The target was a STAS domain-containing protein from Dermacoccus.

Target sequence: MAETTRRTHASRSETLATGARLVIDHPVPGREIIIDGPVSARTSDRVRTALHTALAGGDGDLVVHLANAQVWDAAGLGVIVGAHHRAERLGRRLVVADASPRLCRLLAGTRLDRVMNVSGACGYVPLARTA

Starting binder sequence: MIEREFKKFVRKLEKIVRMYKGGEDSDEVKEKLIKLLFEVDDFLWEVFEKDEGGDEIYKRKFMRLEDAIVALLIKIVDEEEEEEN

Predicted complex (target, then binder):
Amino acid sequence: MAETTRRTHASRSETLATGARLVIDHPVPGREIIIDGPVSARTSDRVRTALHTALAGGDGDLVVHLANAQVWDAAGLGVIVGAHHRAERLGRRLVVADASPRLCRLLAGTRLDRVMNVSGACGYVPLARTA
Amino acid sequence: MIEREFKKFVRKLEKIVRMYKGGEDSDEVKEKLIKLLFEVDDFLWEVFEKDEGGDEIYKRKFMRLEDAIVALLIKIVDEEEEEEN
């Protein structure tokens, strides 16, 4: 009974972690996009398509809000970086907003922060970091 | 043509991997990886902007190559954090 409960709980926990729904909102079509949920190998095609469509359908900056996005693996990070590069090809600028602390650390450590435009909590961490 | 370009990008990645394993400065390696990533992405964009939906096998090969480049970037960061500890 306790063994069965543990396995059920572990399955439920894994489902909650992996079953999180990806929701992509367009509060300002072509200019702002909100990605809520996992950004990974399993979702990368959907995220890429949404970003590409937003870039094709607008002008000026595209602000990508990542406050509730979980960027877990290479495919997920790559989708964001690829969208940045596609924005540049279109003469636009992709701005990453509200990147998680983990994403900020990945961008800084990989040096992708030198080529991407990051604003909000990640773009400048005042006083807590000597930089 | 597309397969030849794929093999060319793979060889560029292999060279950068050798530089990393040979002790090259990690920031220089990261810069070369980012440059290669964008070269691959440029080619992917050019091919599949003109491809009207038929070339999924090659699209997946190039996407996996991009993933490999990003994975190496992440691996380098992870190794640096381990050395600091």

All structures and outcomes were computed rather than measured, with each effect inferred by comparing predicted interfaces.

## Variant 1

The binder substitutions Phe38→Ile, Glu46→Asn and Ile74→Pro ranked far worse than the starting design, with no reliable pose. In helix 2, Phe38 had lain against target Val81, His85 and Val115, while Glu46 had no steady partner. In helix 3, Ile74 had covered target Ala74, Leu77 and Leu106. Proline lacks a backbone amide hydrogen and may have distorted that helix.

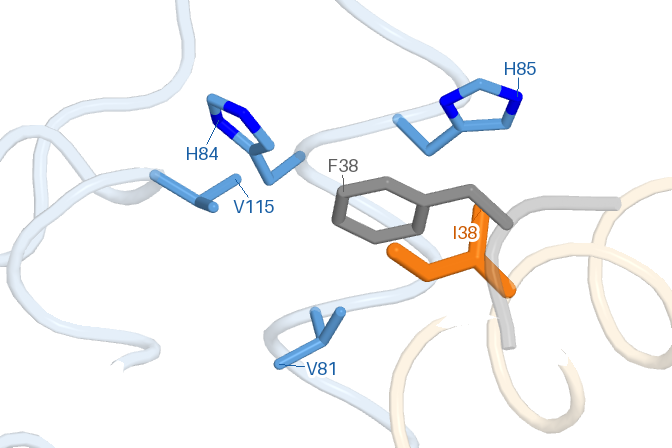
Phe38→Ile near target Val81, His84, His85 and Val115, with the old side chain gray, the new one orange and target residues blue. In every panel, a dashed line is a polar contact in that particular model; the text counts only contacts that most of the models share.

## Variant 2

Asp27→Met, Glu31→Asp, Val70→Gln and Val77→Asn were together predicted to bind far worse, and no dependable complex emerged. The helix 2 acids had made little contact, but in helix 3 Val70 had met target Ala74 and Leu77, and Val77 target Gly109 and Thr110. Amides may have suited these largely nonpolar contacts poorly.

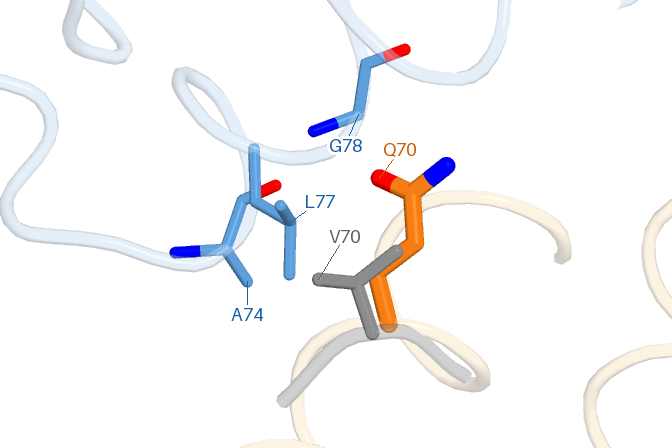
Val70→Gln beside target Ala74, Leu77 and Gly78.

## Variant 3

With Phe38→Leu, Val70→Asp and Leu73→Glu, the binder ranked far worse and its placement was uncertain. Leu73, in helix 3, had rested on target Thr110. Burying carboxylates there and beside target Leu77 would probably have been costly, since they would shed water without an evident compensating charge.

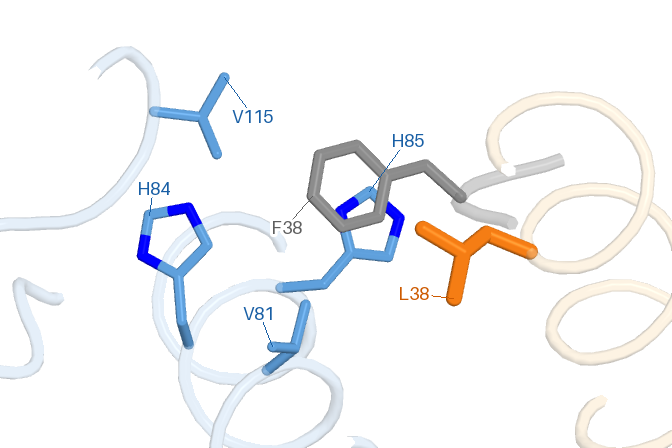
Phe38→Leu, overlaid on the earlier pose, with target Val81, His84, His85 and Val115.

## Variant 4

Phe38→Tyr, Asp42→Asn and Met63→Ile also ranked far worse. Tyr38 gained a hydrogen bond to target His84 but lost Val115. In helix 2, Asn42 traded a salt bridge with target Arg89 for a hydrogen bond and stopped hydrogen bonding to His85. Position 63 still only grazed target Arg48. The new polar contacts, including a salt bridge from binder Glu66 to that arginine, apparently did not offset the lost packing.

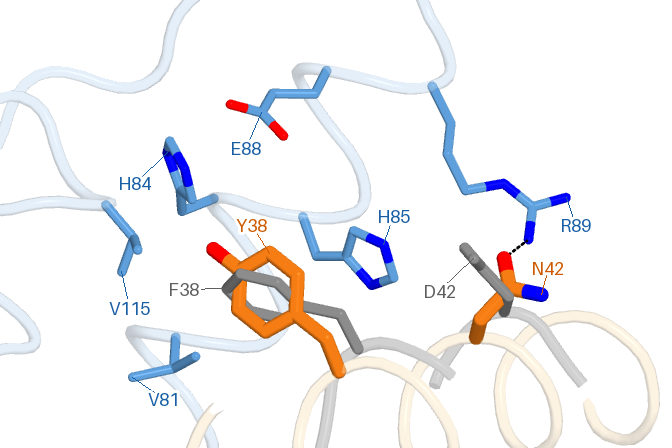
Phe38→Tyr and Asp42→Asn with target Val81, His84, His85, Arg89 and Val115.

## Variant 5

Predicted binding was far worse after Leu73→Ile, Glu80→Ser and Glu81→Ala in helix 3. Ile73 still met target Thr110, while slight contacts from the glutamates to target Gly109 and Arg105 disappeared. Binder Phe38 also lost target Val115, and binder Lys30 lost Thr110. The β-branched isoleucine may have shifted how the helices sat.

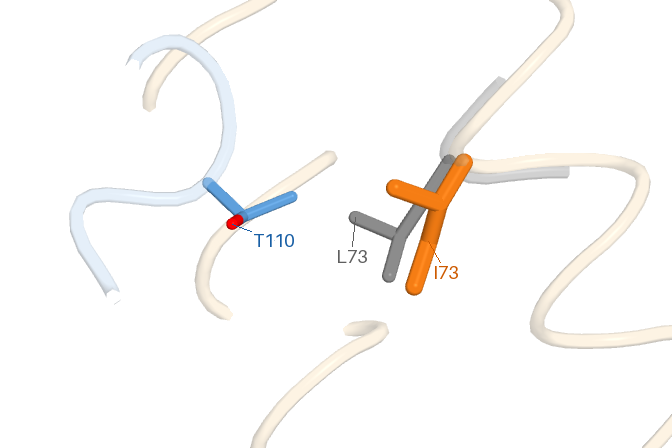
Leu73→Ile beside target Thr110.

## Variant 6

A variant carrying Arg60→Leu, Val70→Phe and Leu73→Ile ranked far worse. Position 60 had no steady contact either way. Phe70 extended valine's footprint to target Gly78 and Val81, yet the Phe38 and Lys30 contacts lost in variant 5 were again missing. This cast suspicion on the shared Ile73, although it was not tested alone.

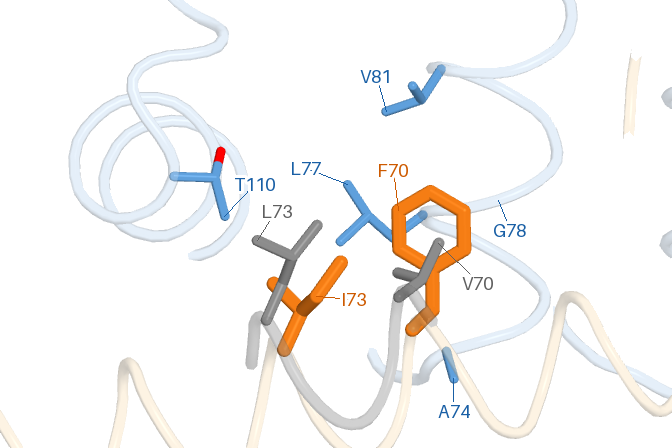
Val70→Phe and Leu73→Ile with target Ala74, Leu77, Gly78, Val81 and Thr110.

## Variant 7

Leu37→Val, Trp45→Gly and Val77→Ser were predicted to bind far worse, without a credible pose. Leu37 had only brushed target Val81, but Trp45, further along helix 2, had spanned target His52, Arg86 and Arg89. Glycine removed that surface and may have loosened the helix, while serine offered less to target Gly109 and Thr110.

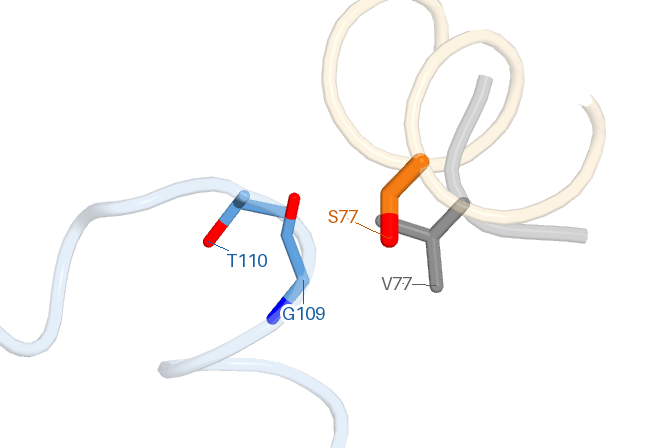
Val77→Ser beside target Gly109 and Thr110.

## Variant 8

Combining Ile34→Leu, Phe38→Trp and Glu81→Met gave a design that ranked far worse. In helix 2, Leu34 kept target Leu112 but lost Arg111, and Trp38 reached Leu112 in place of Val115. Met81 settled against target Arg105. The hydrophobic patch seemed to need a particular shape, which extra bulk did not supply.

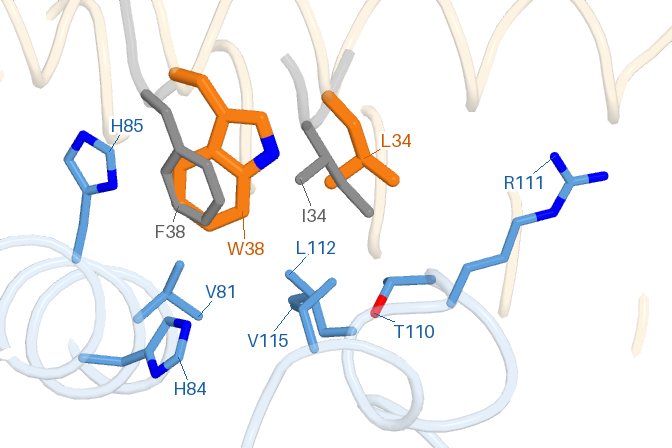
Phe38→Trp and Ile34→Leu with target Val81, His85, Arg111, Leu112 and Val115.

## Variant 9

Lys7→Ile, Glu31→Asp, Glu66→Arg and Val77→Lys ranked better, and all were carried forward in the current lead. Asp31 formed a salt bridge that glutamate had not, with Arg111 in a target loop, and binder Asp27 now lay against the same arginine. Lys77 contacted target Leu106 and Gly109, where valine had met Gly109 and Thr110, presumably using its long aliphatic stem. Ile7, in helix 1, stayed off the interface, and Arg66, in helix 3, skimmed target Gly78. The salt bridge and lysine's reach were plausible contributors, but neither was isolated.

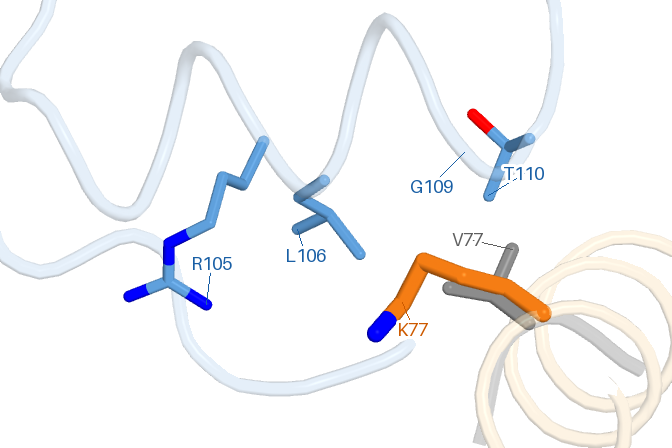
Val77→Lys with target Arg105, Leu106, Gly109 and Thr110.

## Variant 10

Adding Asp27→Asn, Asp42→Gly and Trp45→Met produced a design predicted to bind better, which became the current lead. Asn27 stayed against target Arg111 without the salt bridge, and Gly42 gave up aspartate's bonds to target His85 and Arg89. Met45, however, lay across His85, Arg86 and Arg89, whereas tryptophan in the previous lead had met only Arg86. Binder Asp41 gained a hydrogen bond to His85, and binder Lys77 reached target Thr110. A flexible side chain with room beside it may have fitted this basic surface more closely.

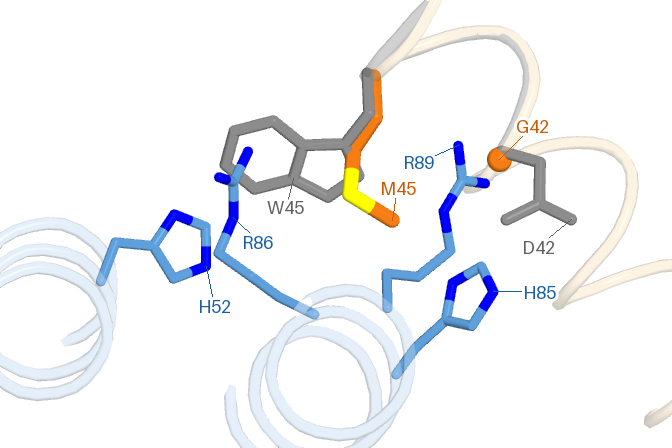
Trp45→Met and Asp42→Gly with target His52, His85, Arg86 and Arg89.

## Variant 11

Phe38→Asn, Met45→Leu, Glu46→Leu and Ile74→Phe ranked far worse than the current lead. Asn38 exchanged the ring's packing for a hydrogen bond to target His85, and Leu45 retained only target Arg89. The lead's salt bridges from binder Glu46 and Glu49 to target Arg89 and Arg86, respectively, disappeared. Phe74 added target Asp73 and Leu106, apparently too little to repay the losses along helix 2.

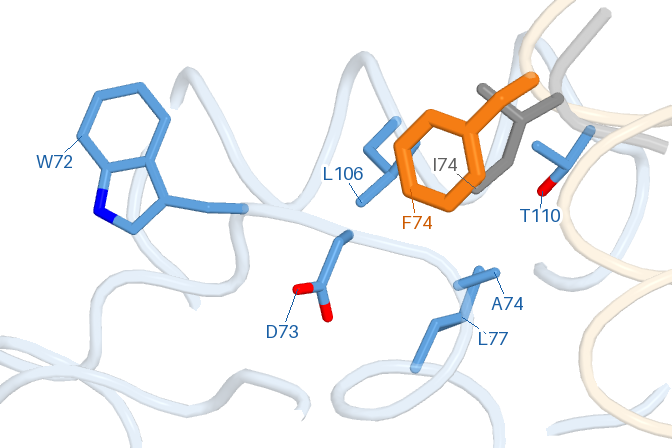
Ile74→Phe with target Asp73, Ala74, Leu77 and Leu106.

## Variant 12

Lys50→Arg, Met63→Leu and Asp67→Asn left predicted binding about the same and were not retained. Positions 50 and 63 had no steady contacts before or after. In helix 3, Asn67 met target Ala75, where aspartate had only grazed Ala74, and binder Arg66 hydrogen bonded to the backbone of target Gly78. These gains may have balanced lost packing on target Thr110 and His85.

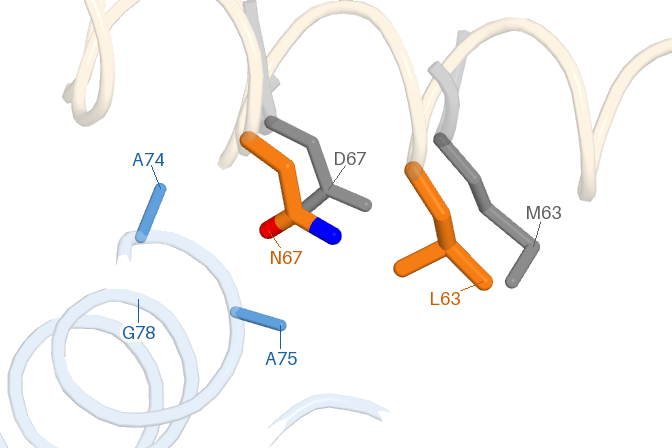
Asp67→Asn and Met63→Leu near target Ala74, Ala75 and Gly78.

## Variant 13

After Ile34→Val, Glu46→Lys and Leu73→Tyr, the design ranked far worse and could not be placed reliably. Valine shortened a side chain that had reached target Arg111, Leu112 and Val115. Lys46 put a positive charge where glutamate had paired with target Arg89, and tyrosine may have been too large beside target Thr110.

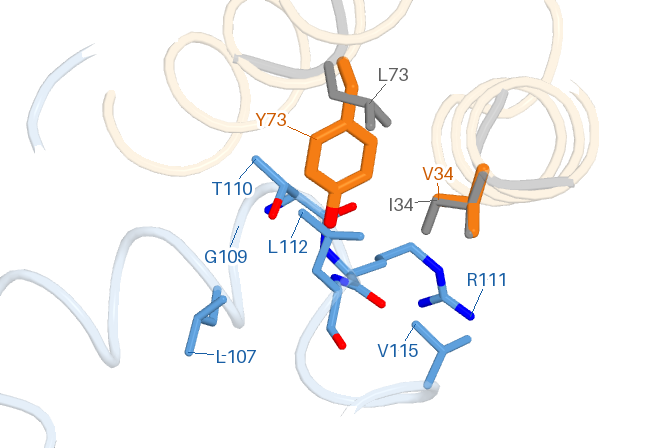
Ile34→Val and Leu73→Tyr, overlaid on the earlier pose, with target Thr110, Arg111, Leu112 and Val115.

## Variant 14

Asn27→Trp, Leu37→Lys, Asp41→Thr and Lys77→Thr were predicted to bind far worse, leaving the pose unresolved. Tryptophan added bulk by target Arg111, and Lys37 brought a charge near hydrophobic target Val81. The threonines replaced a hydrogen bond partner of target His85 and a long side chain that had reached target Leu106. Any of these could have contributed.

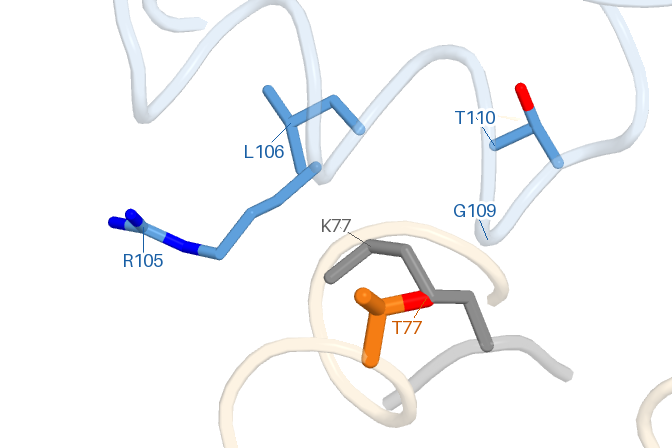
Lys77→Thr with target Arg105, Leu106, Gly109 and Thr110.

## Variant 15

The combination Met45→Glu, Glu49→Gln and Lys77→Pro ranked far worse, with no trustworthy complex. Glu45 offered a complementary charge to the target arginines but less nonpolar surface than methionine. Gln49, in helix 2, could not preserve the salt bridge to target Arg86. Proline probably disrupted helix 3 beside target Gly109, obscuring the other effects.

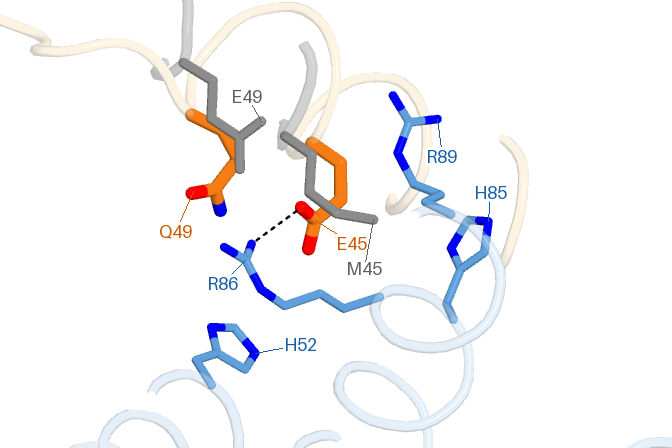
Met45→Glu and Glu49→Gln with target His52, His85, Arg86 and Arg89.

## Variant 16

Glu24→Ala, Glu46→Tyr, Glu52→Gly and Lys77→Met ranked worse. Positions 24 and 52 lay in binder loops and had no steady target contact. Tyr46 lost the salt bridge to target Arg89, and Met77 kept target Leu106 and Gly109 but not Thr110. Binder Ile74 also lost target Leu77. Methionine's lysine-like length may have limited the damage.

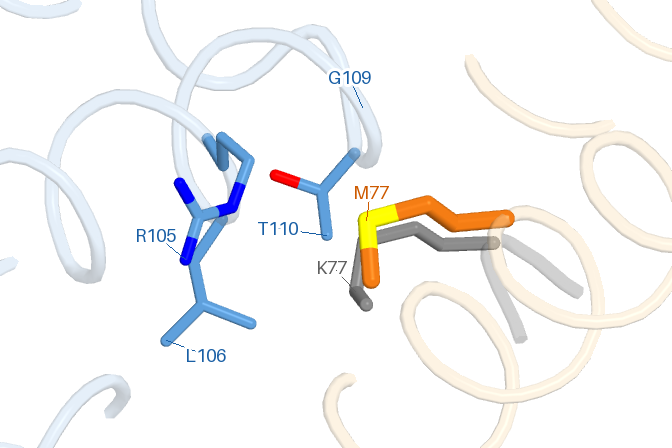
Lys77→Met with target Arg105, Leu106, Gly109 and Thr110.

## Variant 17

With Lys30→Met, Phe38→Tyr, Glu46→Met and Lys77→Arg, predicted binding was far worse. Met30, in helix 2, still lay against target Thr110 and Arg111 but could not donate lysine's hydrogen bond to the Gly109 backbone. Tyr38 again hydrogen bonded to target His84, this time losing both Val81 and Val115. Met46 lost target Arg89, and Arg77 retained only target Gly109. The decline probably reflected these accumulated losses.

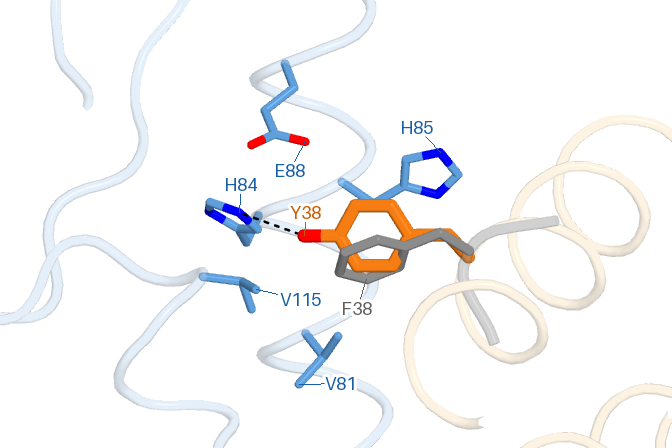
Phe38→Tyr with target Val81, His84, His85 and Val115.

## Variant 18

Asn27→Gln, Phe38→Gln and Gly42→Gln ranked about level with the current lead, which was kept. Gln27 preserved the contact with target Arg111, while Gln38 retained target His85 but lost Val81 and Val115. Gln42 hydrogen bonded to target Arg89, binder Leu37 moved onto Val81, and binder Arg66 bonded to the backbone of target Gly78. These contacts may have compensated for the missing ring, which was evidently not indispensable.

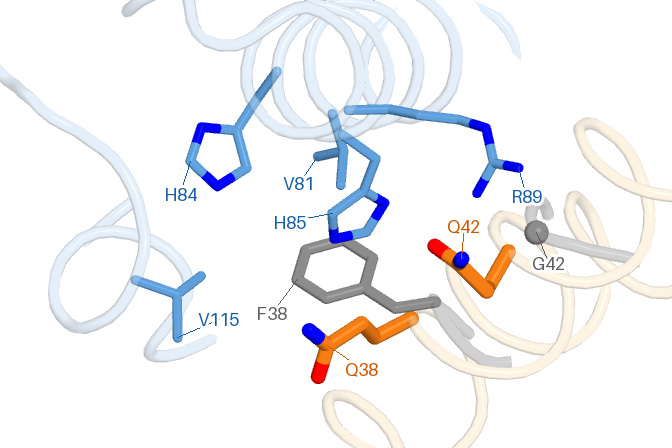
Phe38→Gln and Gly42→Gln with target Val81, His85, Arg89 and Val115.

## Variant 19

Asn27→Leu, Ala71→Gln and Ile74→Thr ranked far worse and yielded no convincing pose. Leu27 removed a polar group beside target Arg111. In helix 3, glutamine may have crowded the spot where Ala71 had just brushed target Ala74, and Thr74 offered less hydrophobic surface to target Ala74 and Leu77.

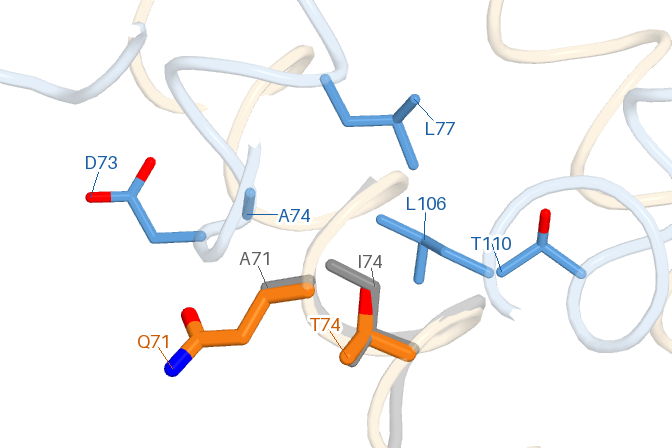
Ile74→Thr and Ala71→Gln with target Asp73, Ala74, Leu77 and Leu106.

## Final design

Variant 10 was the best design overall. It ranked better than the start, had a confidently predicted interface, and carried Lys7→Ile, Asp27→Asn, Glu31→Asp, Asp42→Gly, Trp45→Met, Glu66→Arg and Val77→Lys.

Final binder sequence: MIEREFIKFVRKLEKIVRMYKGGEDSNEVKDKLIKLLFEVDGFLMEVFEKDEGGDEIYKRKFMRLRDAIVALLIKIKDEEEEEEN

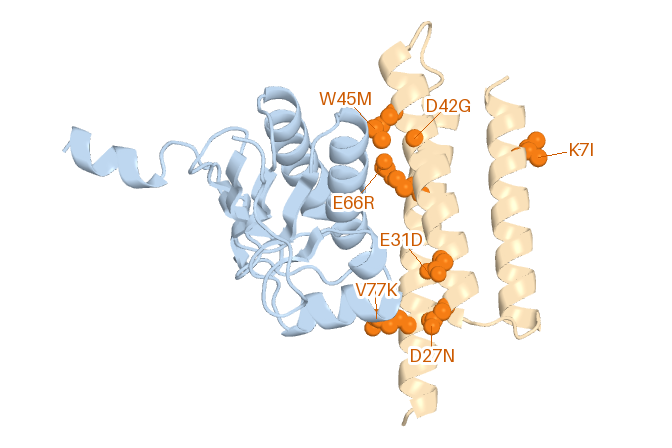
The final complex, with the target pale blue, the binder pale orange and side chains differing from the start as orange spheres.

Because substitutions came in groups, preferences at single positions remained inferences. The predictions favored a hydrophobic center built from binder helices 2 and 3. Ile34 and Phe38 covered target Val81, Leu112 and Val115, Val70 and Ile74 covered target Ala74 and Leu77, and Leu73 rested on target Thr110. Phe38 was replaced without penalty only by glutamine, alongside new contacts elsewhere.

Around this center, the predictions favored acidic side chains facing the target's basic ones: binder Asp31, Glu46 and Glu49 with target Arg111, Arg89 and Arg86, respectively, and binder Asp41 with target His85. Long, flexible side chains completed the interface, with binder Met45 across target His85, Arg86 and Arg89, binder Lys77 along target Leu106, Gly109 and Thr110, and binder Lys30 bonding to the Gly109 backbone.

The predictions disfavored combinations that put proline in helix 3, polar or charged groups at binder positions 70, 73 or 74, or short polar residues at 77. Designs that enlarged the ring at 38, reshaped Ile34 or Leu73, or removed the charge of Glu46 also ranked worse.